# Designing a nanobody against an archaeal thioredoxin-like protein

The target is a thioredoxin-like fold domain-containing protein from Archaea: MAKLEVFTAEPPCPGCLKLLELADKIKEEYGDRIEVVKHIGPCEEFTKCGITVVPAVVIDEKIKLMGVCPSEKTLKTALWEAGA

The starting nanobody, our first reference, numbered sequentially along its chain: EVQLVESGGGLVQPGGSLRLSCAASGFSFGVYYMSWVRQAPGKGLEWVATIEPVDGETYYVDSVKGRFTISRDNAKKSLYLQMNSLRAEDTAVYYCARGAVIAASGHGGDAFDHRGQGTLVTVSS

Co-folded model of the target and the binder:
């Protein structure tokens, strides 16, 4: 089971909204193979993960994508590399 | 550890061409957006181009569209910038960076968590 963490501003920008929608779509498709955690607005996890710009994605505390909502194919490839 | 090493900079005449390379190691290159950023003398950092890792979609600052081409080779963990029709205003230190900055600056700091030491491009008669 891979952990997908998404980070957005509050209120979410257009790119952040795309990421939240993508995360929901991916959770629906993957079910129990992934855990999705949403961090909307600044919190301690931003600092712990080194998130300096949103939208951002962290997978299993290893793969970090910042500054863009990734394409669905990119996100799925990253999840596959994490073992999902 | 993440390493990014740029090369290919030099002195070139206006209208000339140059190809920059970036060797990446220490991370899953094939799933990261990669970018070129540059810093002209006495100026701040300017985003130049970004390339999507899987589908290869590319994005450019308006001032370089039609002249510069970003590309990548995931098997070689390498990023490239082909620069054609070079102008004096392209003179800068060019950095290979992990990440993308396509969103407006109102969302915080830099998207780039790692960048190399840079390679100098000088466009002069």
């Amino acid at each position: 089971m891979a952990k997908l963490e998404v980070f957005t501003a509050e209120p979410p920008c257009p790119g952040c909204l795309k990421l939240l929608e993508l995360a929901d779509k991916i959770k629906e498709e993957y079910g129990d193979r992934i855990e999705v955690v949403k961090h909307i607005g600044p919190c301690e996890e931003f600092t712990k993960c080194g998130i300096t710009v949103v939208p951002a994605v962290v997978i299993d505390e290893k793969i970090k994508l910042m500054g863009v909502c990734p394409s669905e194919k990119t996100l799925k490839t990253a999840l596959w590399e994490a073992g999902a | 550890e993440v390493q990014l090493v740029e090369s290919g900079g030099g002195l070139v005449q206006p209208g000339g061409s140059l190809r920059l390379s970036c060797a990446a190691s220490g991370f899953s290159f094939g799933v990261y957006y990669m970018s070129w950023v540059r810093q002209a003398p006495g100026k701040g950092l300017e985003w130049v181009a970004t390339i999507e890792p899987v589908d290869g979609e590319t994005y450019y600052v308006d001032s370089v569209k039609g002249r510069f081409t970003i590309s990548r080779d995931n098997a070689k963990k390498s990023l490239y910038l082909q620069m054609n029709s070079l102008r004096a205003e392209d003179t800068a230190v060019y950095y290979c960076a992990r990440g993308a900055v396509i969103a407006a600056s109102g969302h915080g700091g830099d998207a780039f968590d790692h960048r190399g030491q840079g390679t100098l491009v000088t466009v002069s008669s």

Every structure and every effect on binding described here comes from computation, not from an experiment.

Trial 1. The swap is S to N at position 28, in the binder's CDR1 loop. The reference has no reliable placement on the target, so the contacts of its residues are unknown. Would you expect this swap to help the binder engage?

Result: No, it is predicted to hinder engagement. The variant cannot be placed reliably either, so no contact explains why the larger amide does worse.

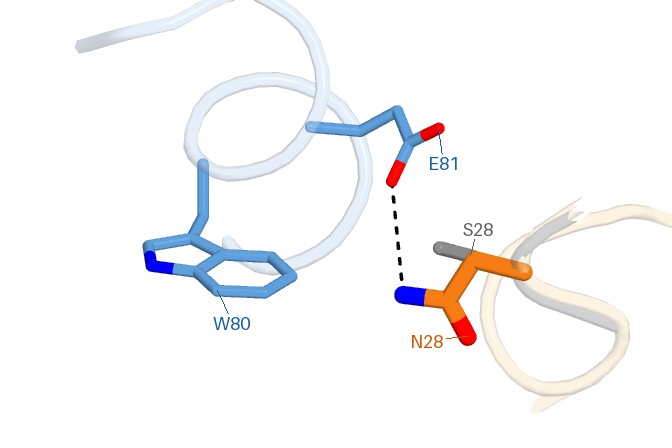
S to N at position 28 near target W80 and E81, with the old binder laid onto the new pose, the old side chain gray, the new one orange and target residues blue. Dashes in these pictures mark polar contacts in a single prediction; the text goes by what most predictions agree on, which may be fewer bonds.

Trial 2. In CDR3, A to S at position 103 adds a hydroxyl to a small side chain with no known partner. Is this variant a stronger or weaker binder than the reference?

Result: Neither, it is predicted to be about on par. Its position on the target remains uncertain, and the reference keeps A103.

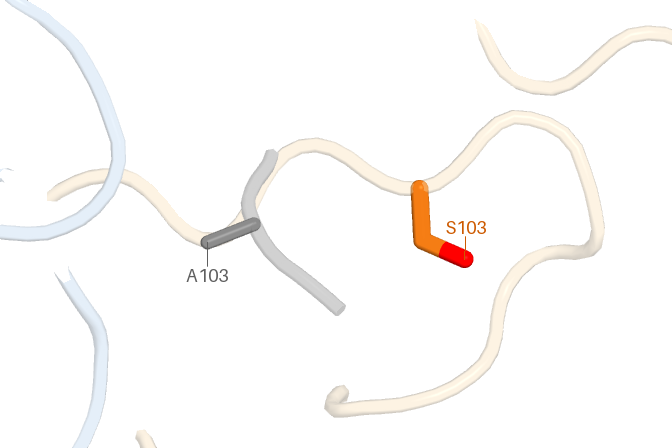
A to S at position 103, with the old binder laid onto the new pose and no target residue close enough to draw.

Trial 3. Two CDR3 swaps come together, A to L at position 111 and D to F at position 113, both at sites with unknown contacts. Quick sanity check: gain, loss, or wash?

Result: A predicted loss. The added hydrophobic bulk brings no dependable placement, and the effects of the two swaps cannot be separated.

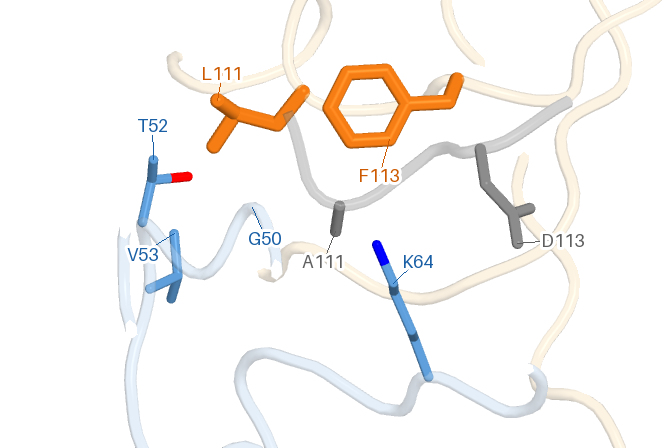
A to L at position 111 and D to F at position 113 near target G50, T52, V53 and K64, with the old binder overlaid on the new pose.

Trial 4. Y to R at position 33 trades a CDR1 aromatic ring, its partners undetermined, for a flexible, positively charged side chain. Should this help the binder engage the target?

Result: No, it is expected to hinder engagement. The ring may offer a packing surface that arginine lacks, but the modelled complex is too uncertain to confirm that.

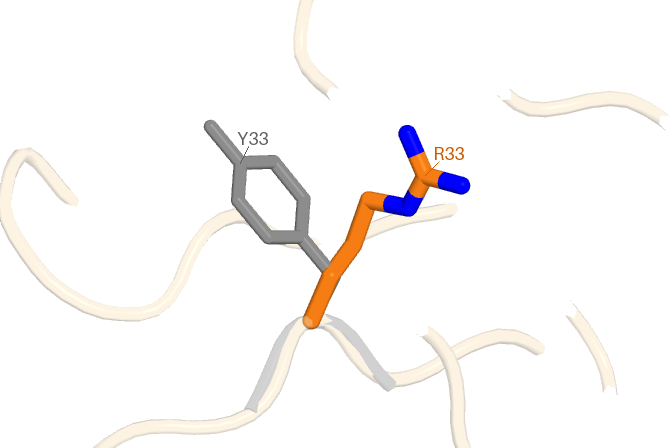
Y to R at position 33, with the old binder laid onto the new pose and no target residue near enough to show.

Trial 5. In CDR2, P to L at position 53 replaces a proline with no established contacts. Does that make a stronger or weaker binder than the reference?

Result: Weaker, by prediction. Leucine's contacts are just as unclear. Proline restricts the backbone, so one possibility is that it holds the loop in a useful shape.

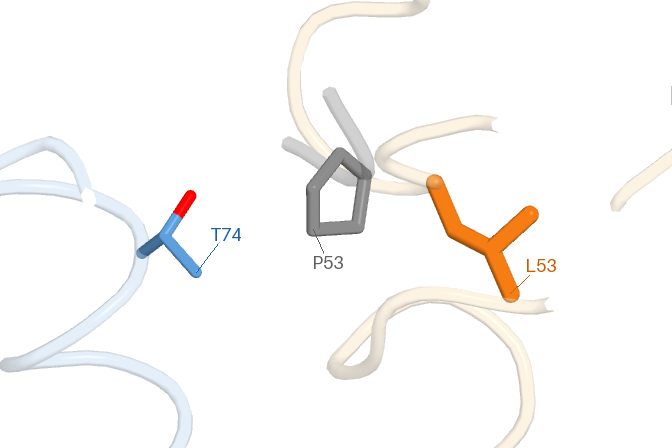
P to L at position 53, beside target T74.

Trial 6. V to S at position 31 makes a hydrophobic CDR1 residue, with no known partners, smaller and polar. Gain, loss, or wash?

Result: A computed loss. The variant has no trustworthy pose, though the outcome suggests that valine's nonpolar surface is useful here.

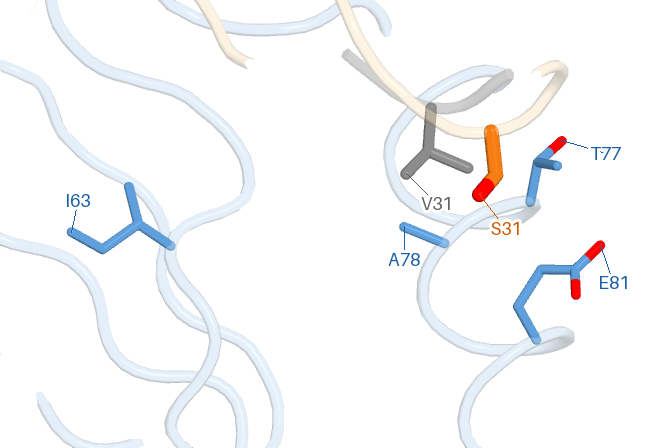
V to S at position 31, with target I63, T77, A78 and E81.

Trial 7. H to W at position 107 enlarges a CDR3 ring whose contacts are unknown. Would you expect it to help engagement?

Result: No, predicted engagement seems unaffected. The binder's W107 only grazes target T52 and V53, probably burying too little of its large ring to matter. The swap is not carried forward.

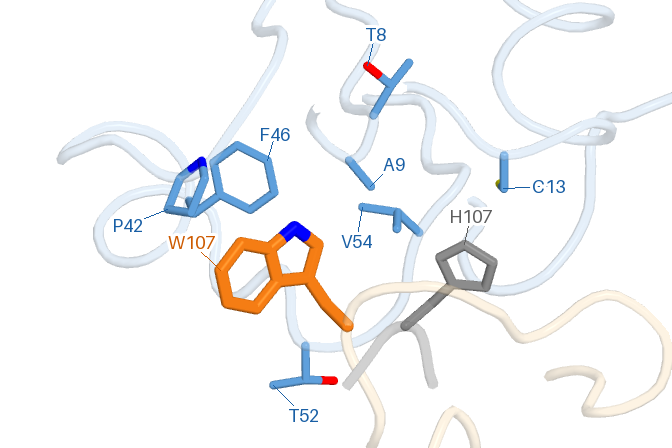
H to W at position 107, with target residues including C13, F46, T52 and V54.

Trial 8. V to N at position 31 is paired with H to W at position 107. Neither original residue has assignable contacts. Is the variant stronger or weaker than the reference?

Result: It is modelled as weaker, with no reliable placement. Since the tryptophan alone is about neutral, suspicion falls on N31, which, like serine, puts a polar group where valine is nonpolar.

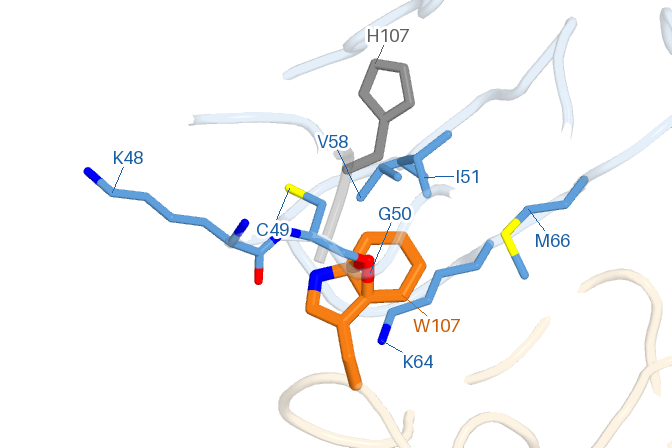
H to W at position 107 near target residues including K48, I51, K64 and M66, with the old binder overlaid on the new pose.

Trial 9. S to R at position 28 and Y to W at position 33 enlarge two CDR1 residues with undetermined partners. Quick check: gain, loss, or wash?

Result: A predicted loss. The complex stays too uncertain to say why, and either swap or both could be responsible.

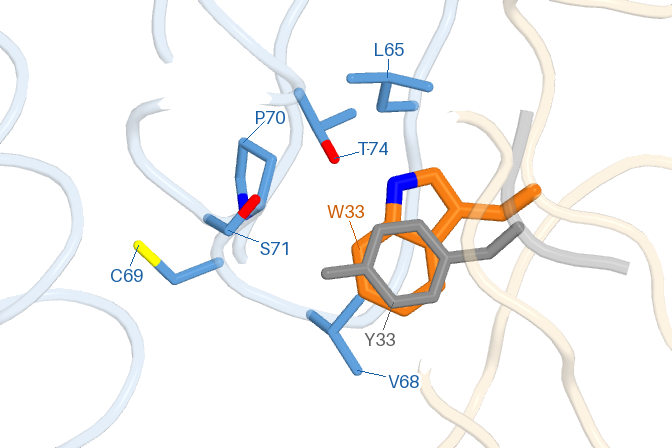
Y to W at position 33, with target L65, V68, C69, P70, S71 and T74.

Trial 10. V to Q at position 54 and D to W at position 55 change two CDR2 neighbours, neither with known contacts. Should the pair help the binder engage?

Result: No, it is predicted to hinder engagement. No credible pose emerges, and this trial alone cannot separate the new amide from the exchange of a charge for a bulky ring.

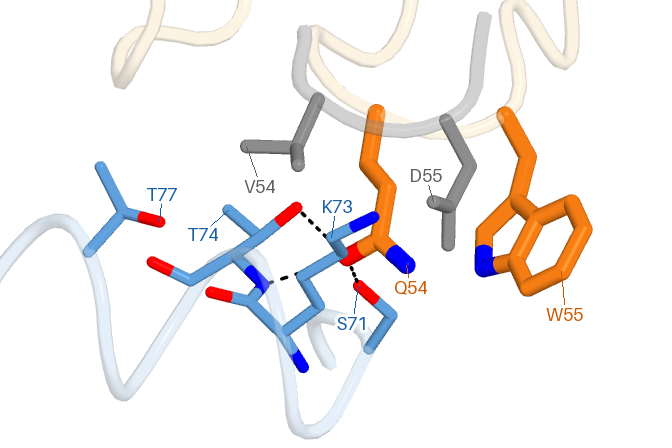
V to Q at position 54 and D to W at position 55, with target S71, K73, T74 and T77.

Trial 11. G to S at position 109 gives a side chain to a CDR3 glycine whose contacts are unknown. Is the variant a stronger or weaker binder?

Result: Neither, its computed binding is about level with the reference. The placement is still unresolved, and G109 stays.

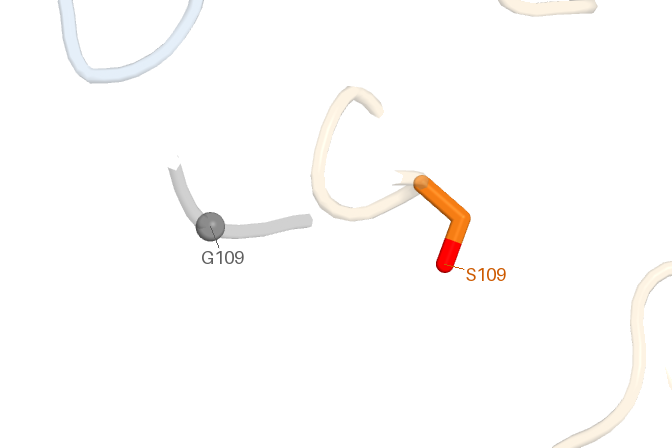
G to S at position 109, with the old binder laid onto the new pose and no target residue within drawing distance.

Trial 12. E to T at position 52 replaces a long acidic CDR2 side chain, its partners unknown, with a short, neutral, branched one. Gain, loss, or wash?

Result: A modelled loss. There are no dependable contacts to interpret, though losing the carboxylate may matter. The starting design is still the reference.

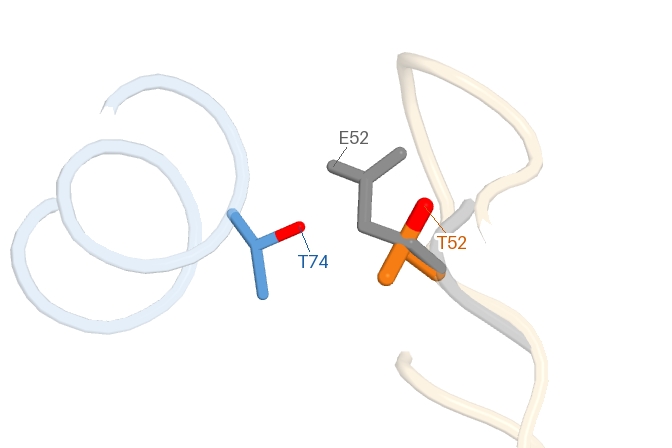
E to T at position 52 near target T74, with the old binder overlaid on the new pose.

Trial 13. E to D at position 52 and A to G at position 104 each trim one carbon from a residue with no established contacts. Would you expect them to help the binder engage?

Result: Yes, they are predicted to help, and both enter the new reference. The binder can now be placed, with its D52 hydrogen bonding to target S71 and T74, while its G104 makes no consistent contact. The shorter acid plausibly sets its carboxylate at a good distance from those hydroxyls. Glycine could also help by freeing the CDR3 backbone, so neither swap gets sole credit.

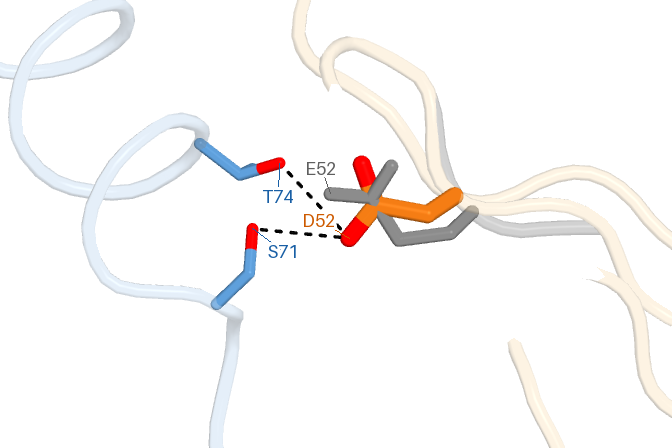
E to D at position 52, with target S71 and T74.

Trial 14. V to Q at position 54 now comes alone. In the reference, this valine rests against target K73, T74 and T77. Is the glutamine variant stronger or weaker?

Result: Stronger, by prediction, and it becomes the reference. The binder's Q54 lies against the same residues, while a backbone hydrogen bond from binder D110 to target T52 disappears. The contacts do not readily explain the gain, though a longer, polar side chain may suit this polar stretch of helix. The outcome points toward W55 as the trouble in trial 10, although that trial uses a different reference.

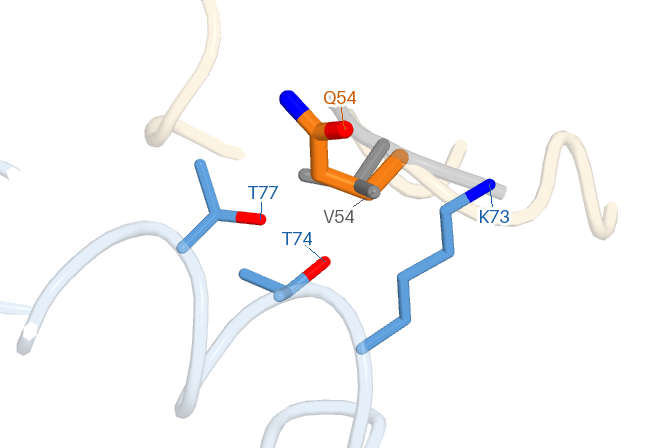
V to Q at position 54, with target K73, T74 and T77.

Trial 15. D to Q at position 52 replaces the aspartate that hydrogen bonds to target S71 and T74. Quick sanity check: gain, loss, or wash?

Result: A large predicted loss, and the binder no longer has a reliable placement. Glutamine is both longer and uncharged. Taken with the glutamate and threonine designs, this suggests the site wants short reach and a carboxylate together. D52 stays.

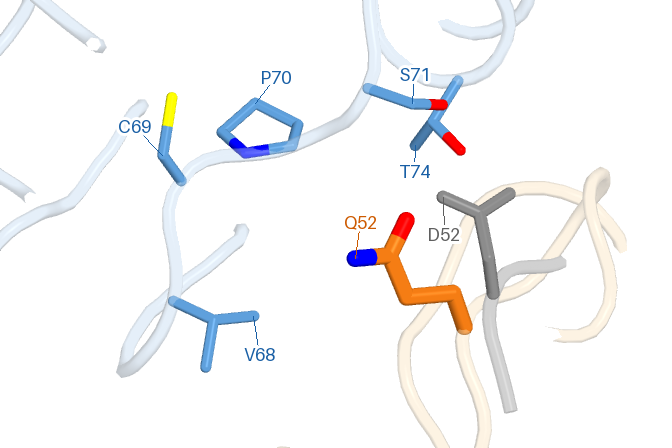
D to Q at position 52, with target V68, C69, P70, S71 and T74.

Trial 16. D to Y at position 55 changes an aspartate that only brushes target S71 and K73. Should a tyrosine help engagement?

Result: No, it is predicted to hinder engagement severely, and the pose becomes uncertain. The aspartate's light contacts do not account for so large a drop. Its charge may complement target K73, or it may support the CDR2 turn in a way a large ring cannot. Either reading fits the tryptophan in trial 10, and D55 stays.

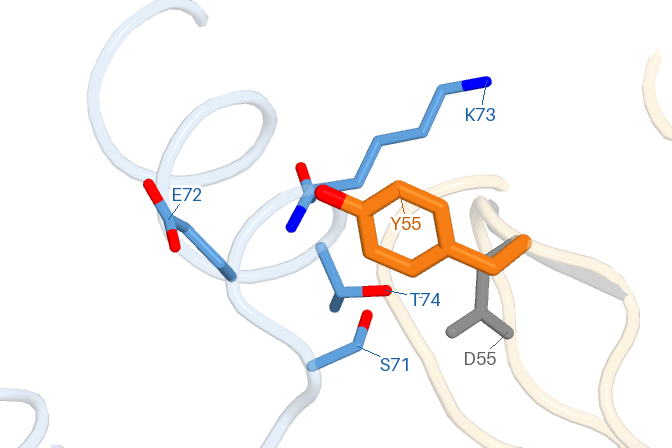
D to Y at position 55 near target S71, E72, K73 and T74, with the variant laid onto the earlier design's pose.

Trial 17. V to N at position 31 is tried by itself. The valine nestles against target I63, T77 and A78. Is the variant a stronger or weaker binder than the reference?

Result: It is predicted to be far weaker, with no dependable pose, so V31 stays. An amide on this largely nonpolar patch would probably shed water without finding replacement hydrogen bonds. That reading also fits the polar swaps in trials 6 and 8.

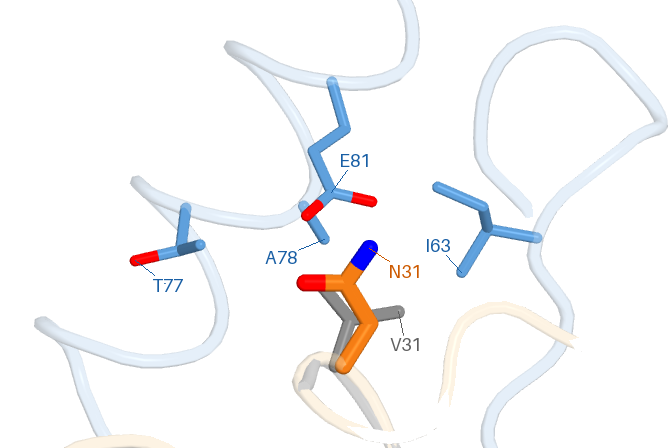
V to N at position 31 near target I63, T77, A78 and E81, with the variant laid onto the earlier design's pose.

Trial 18. A to H at position 103 puts an imidazole ring in place of an alanine that has no consistent contact with the target. Gain, loss, or wash?

Result: A predicted gain, making this the new reference. The binder's H103 sits against target P55, V68 and C69, hydrogen bonds to the backbone of C69, and pairs its own backbone with that of target G67. Binder I102 also gains a backbone hydrogen bond with G67. In exchange, binder A100 and I102 lose their packing against target V68, and binder S105 loses its bond to the G67 backbone. Histidine probably suits the site because it offers both a flat face and hydrogen bonding, at a reach that alanine and serine lack.

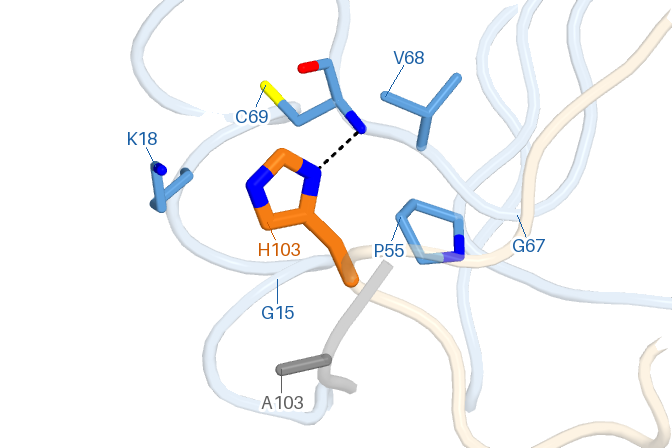
A to H at position 103 near target G15, K18, P55, G67, V68 and C69, with the old binder overlaid on the new pose.

Trial 19. H to I at position 103 puts a branched hydrocarbon in place of the residue that lies against target P55, V68 and C69 and bonds to the G67 and C69 backbone. Would you expect it to help the binder engage?

Result: No, it is predicted to hinder engagement greatly, so H103 stays. The binder's I103 only skims target G67. Binder A100 regains contact with target V68 and binder I102 meets target V53, but I102 loses its backbone bond with G67. Hydrophobic bulk seems a poor substitute here: isoleucine's side chain cannot hydrogen bond, and its branch near the backbone may disturb the pairing.

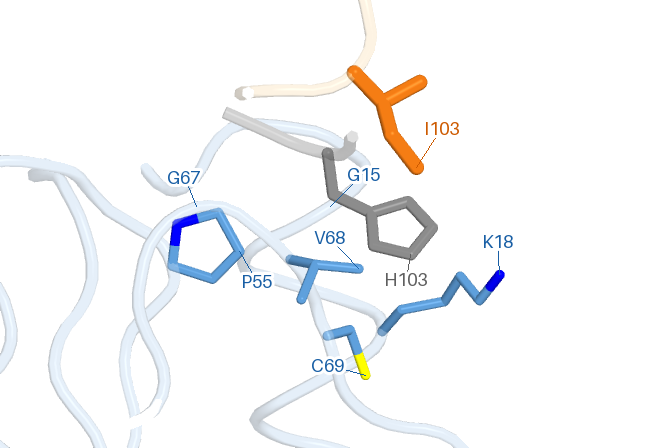
H to I at position 103, with target G15, K18, P55, G67, V68 and C69.

The best design overall comes from trial 18. It carries E to D at position 52, V to Q at position 54, A to H at position 103 and A to G at position 104. It is predicted to bind far better than the start, with moderate confidence in the modelled interface.

Its sequence is: EVQLVESGGGLVQPGGSLRLSCAASGFSFGVYYMSWVRQAPGKGLEWVATIDPQDGETYYVDSVKGRFTISRDNAKKSLYLQMNSLRAEDTAVYYCARGAVIHGSGHGGDAFDHRGQGTLVTVSS

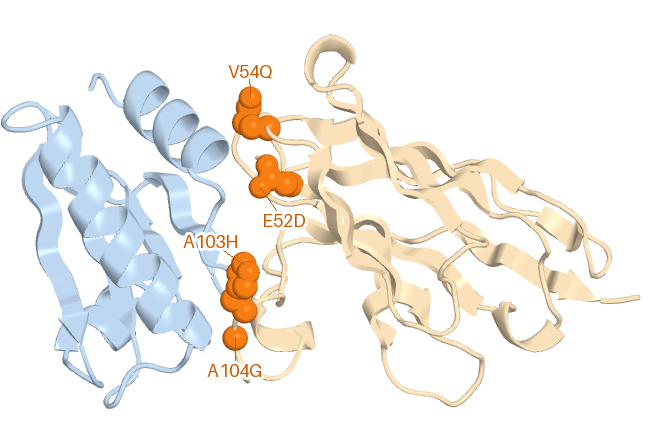
The whole final complex, with the target pale blue, the binder pale orange and the side chains that differ from the start as orange spheres.

So what does this target want from a binder? Around target S71 to T77, the predictions favor a short acid at binder position 52, hydrogen bonding to S71 and T74. Beside it, they favor proline at 53 against target T74, glutamine at 54 along the helix, and aspartate at 55 despite its light contact.

In CDR1, they favor a small hydrophobic residue at position 31 against target I63, T77 and A78. Binder S28 hydrogen bonds to target E81, and binder Y33 rests on target V68 and P70 while bonding to the S71 backbone. Binder Y32 meets target I63, L65 and the K62 backbone, though no swap tests it.

In CDR3, they favor a flat, hydrogen-bonding histidine at position 103, within a stretch where binder I102, H103 and G104 all bond backbone to backbone with target G67.

The predictions argue against polar residues at binder position 31, longer or neutral ones at 52, large aromatics at 55 and isoleucine at 103. More tentatively, since those trials lack a reliable pose, they also discourage enlarging binder S28 or replacing its Y33 or P53.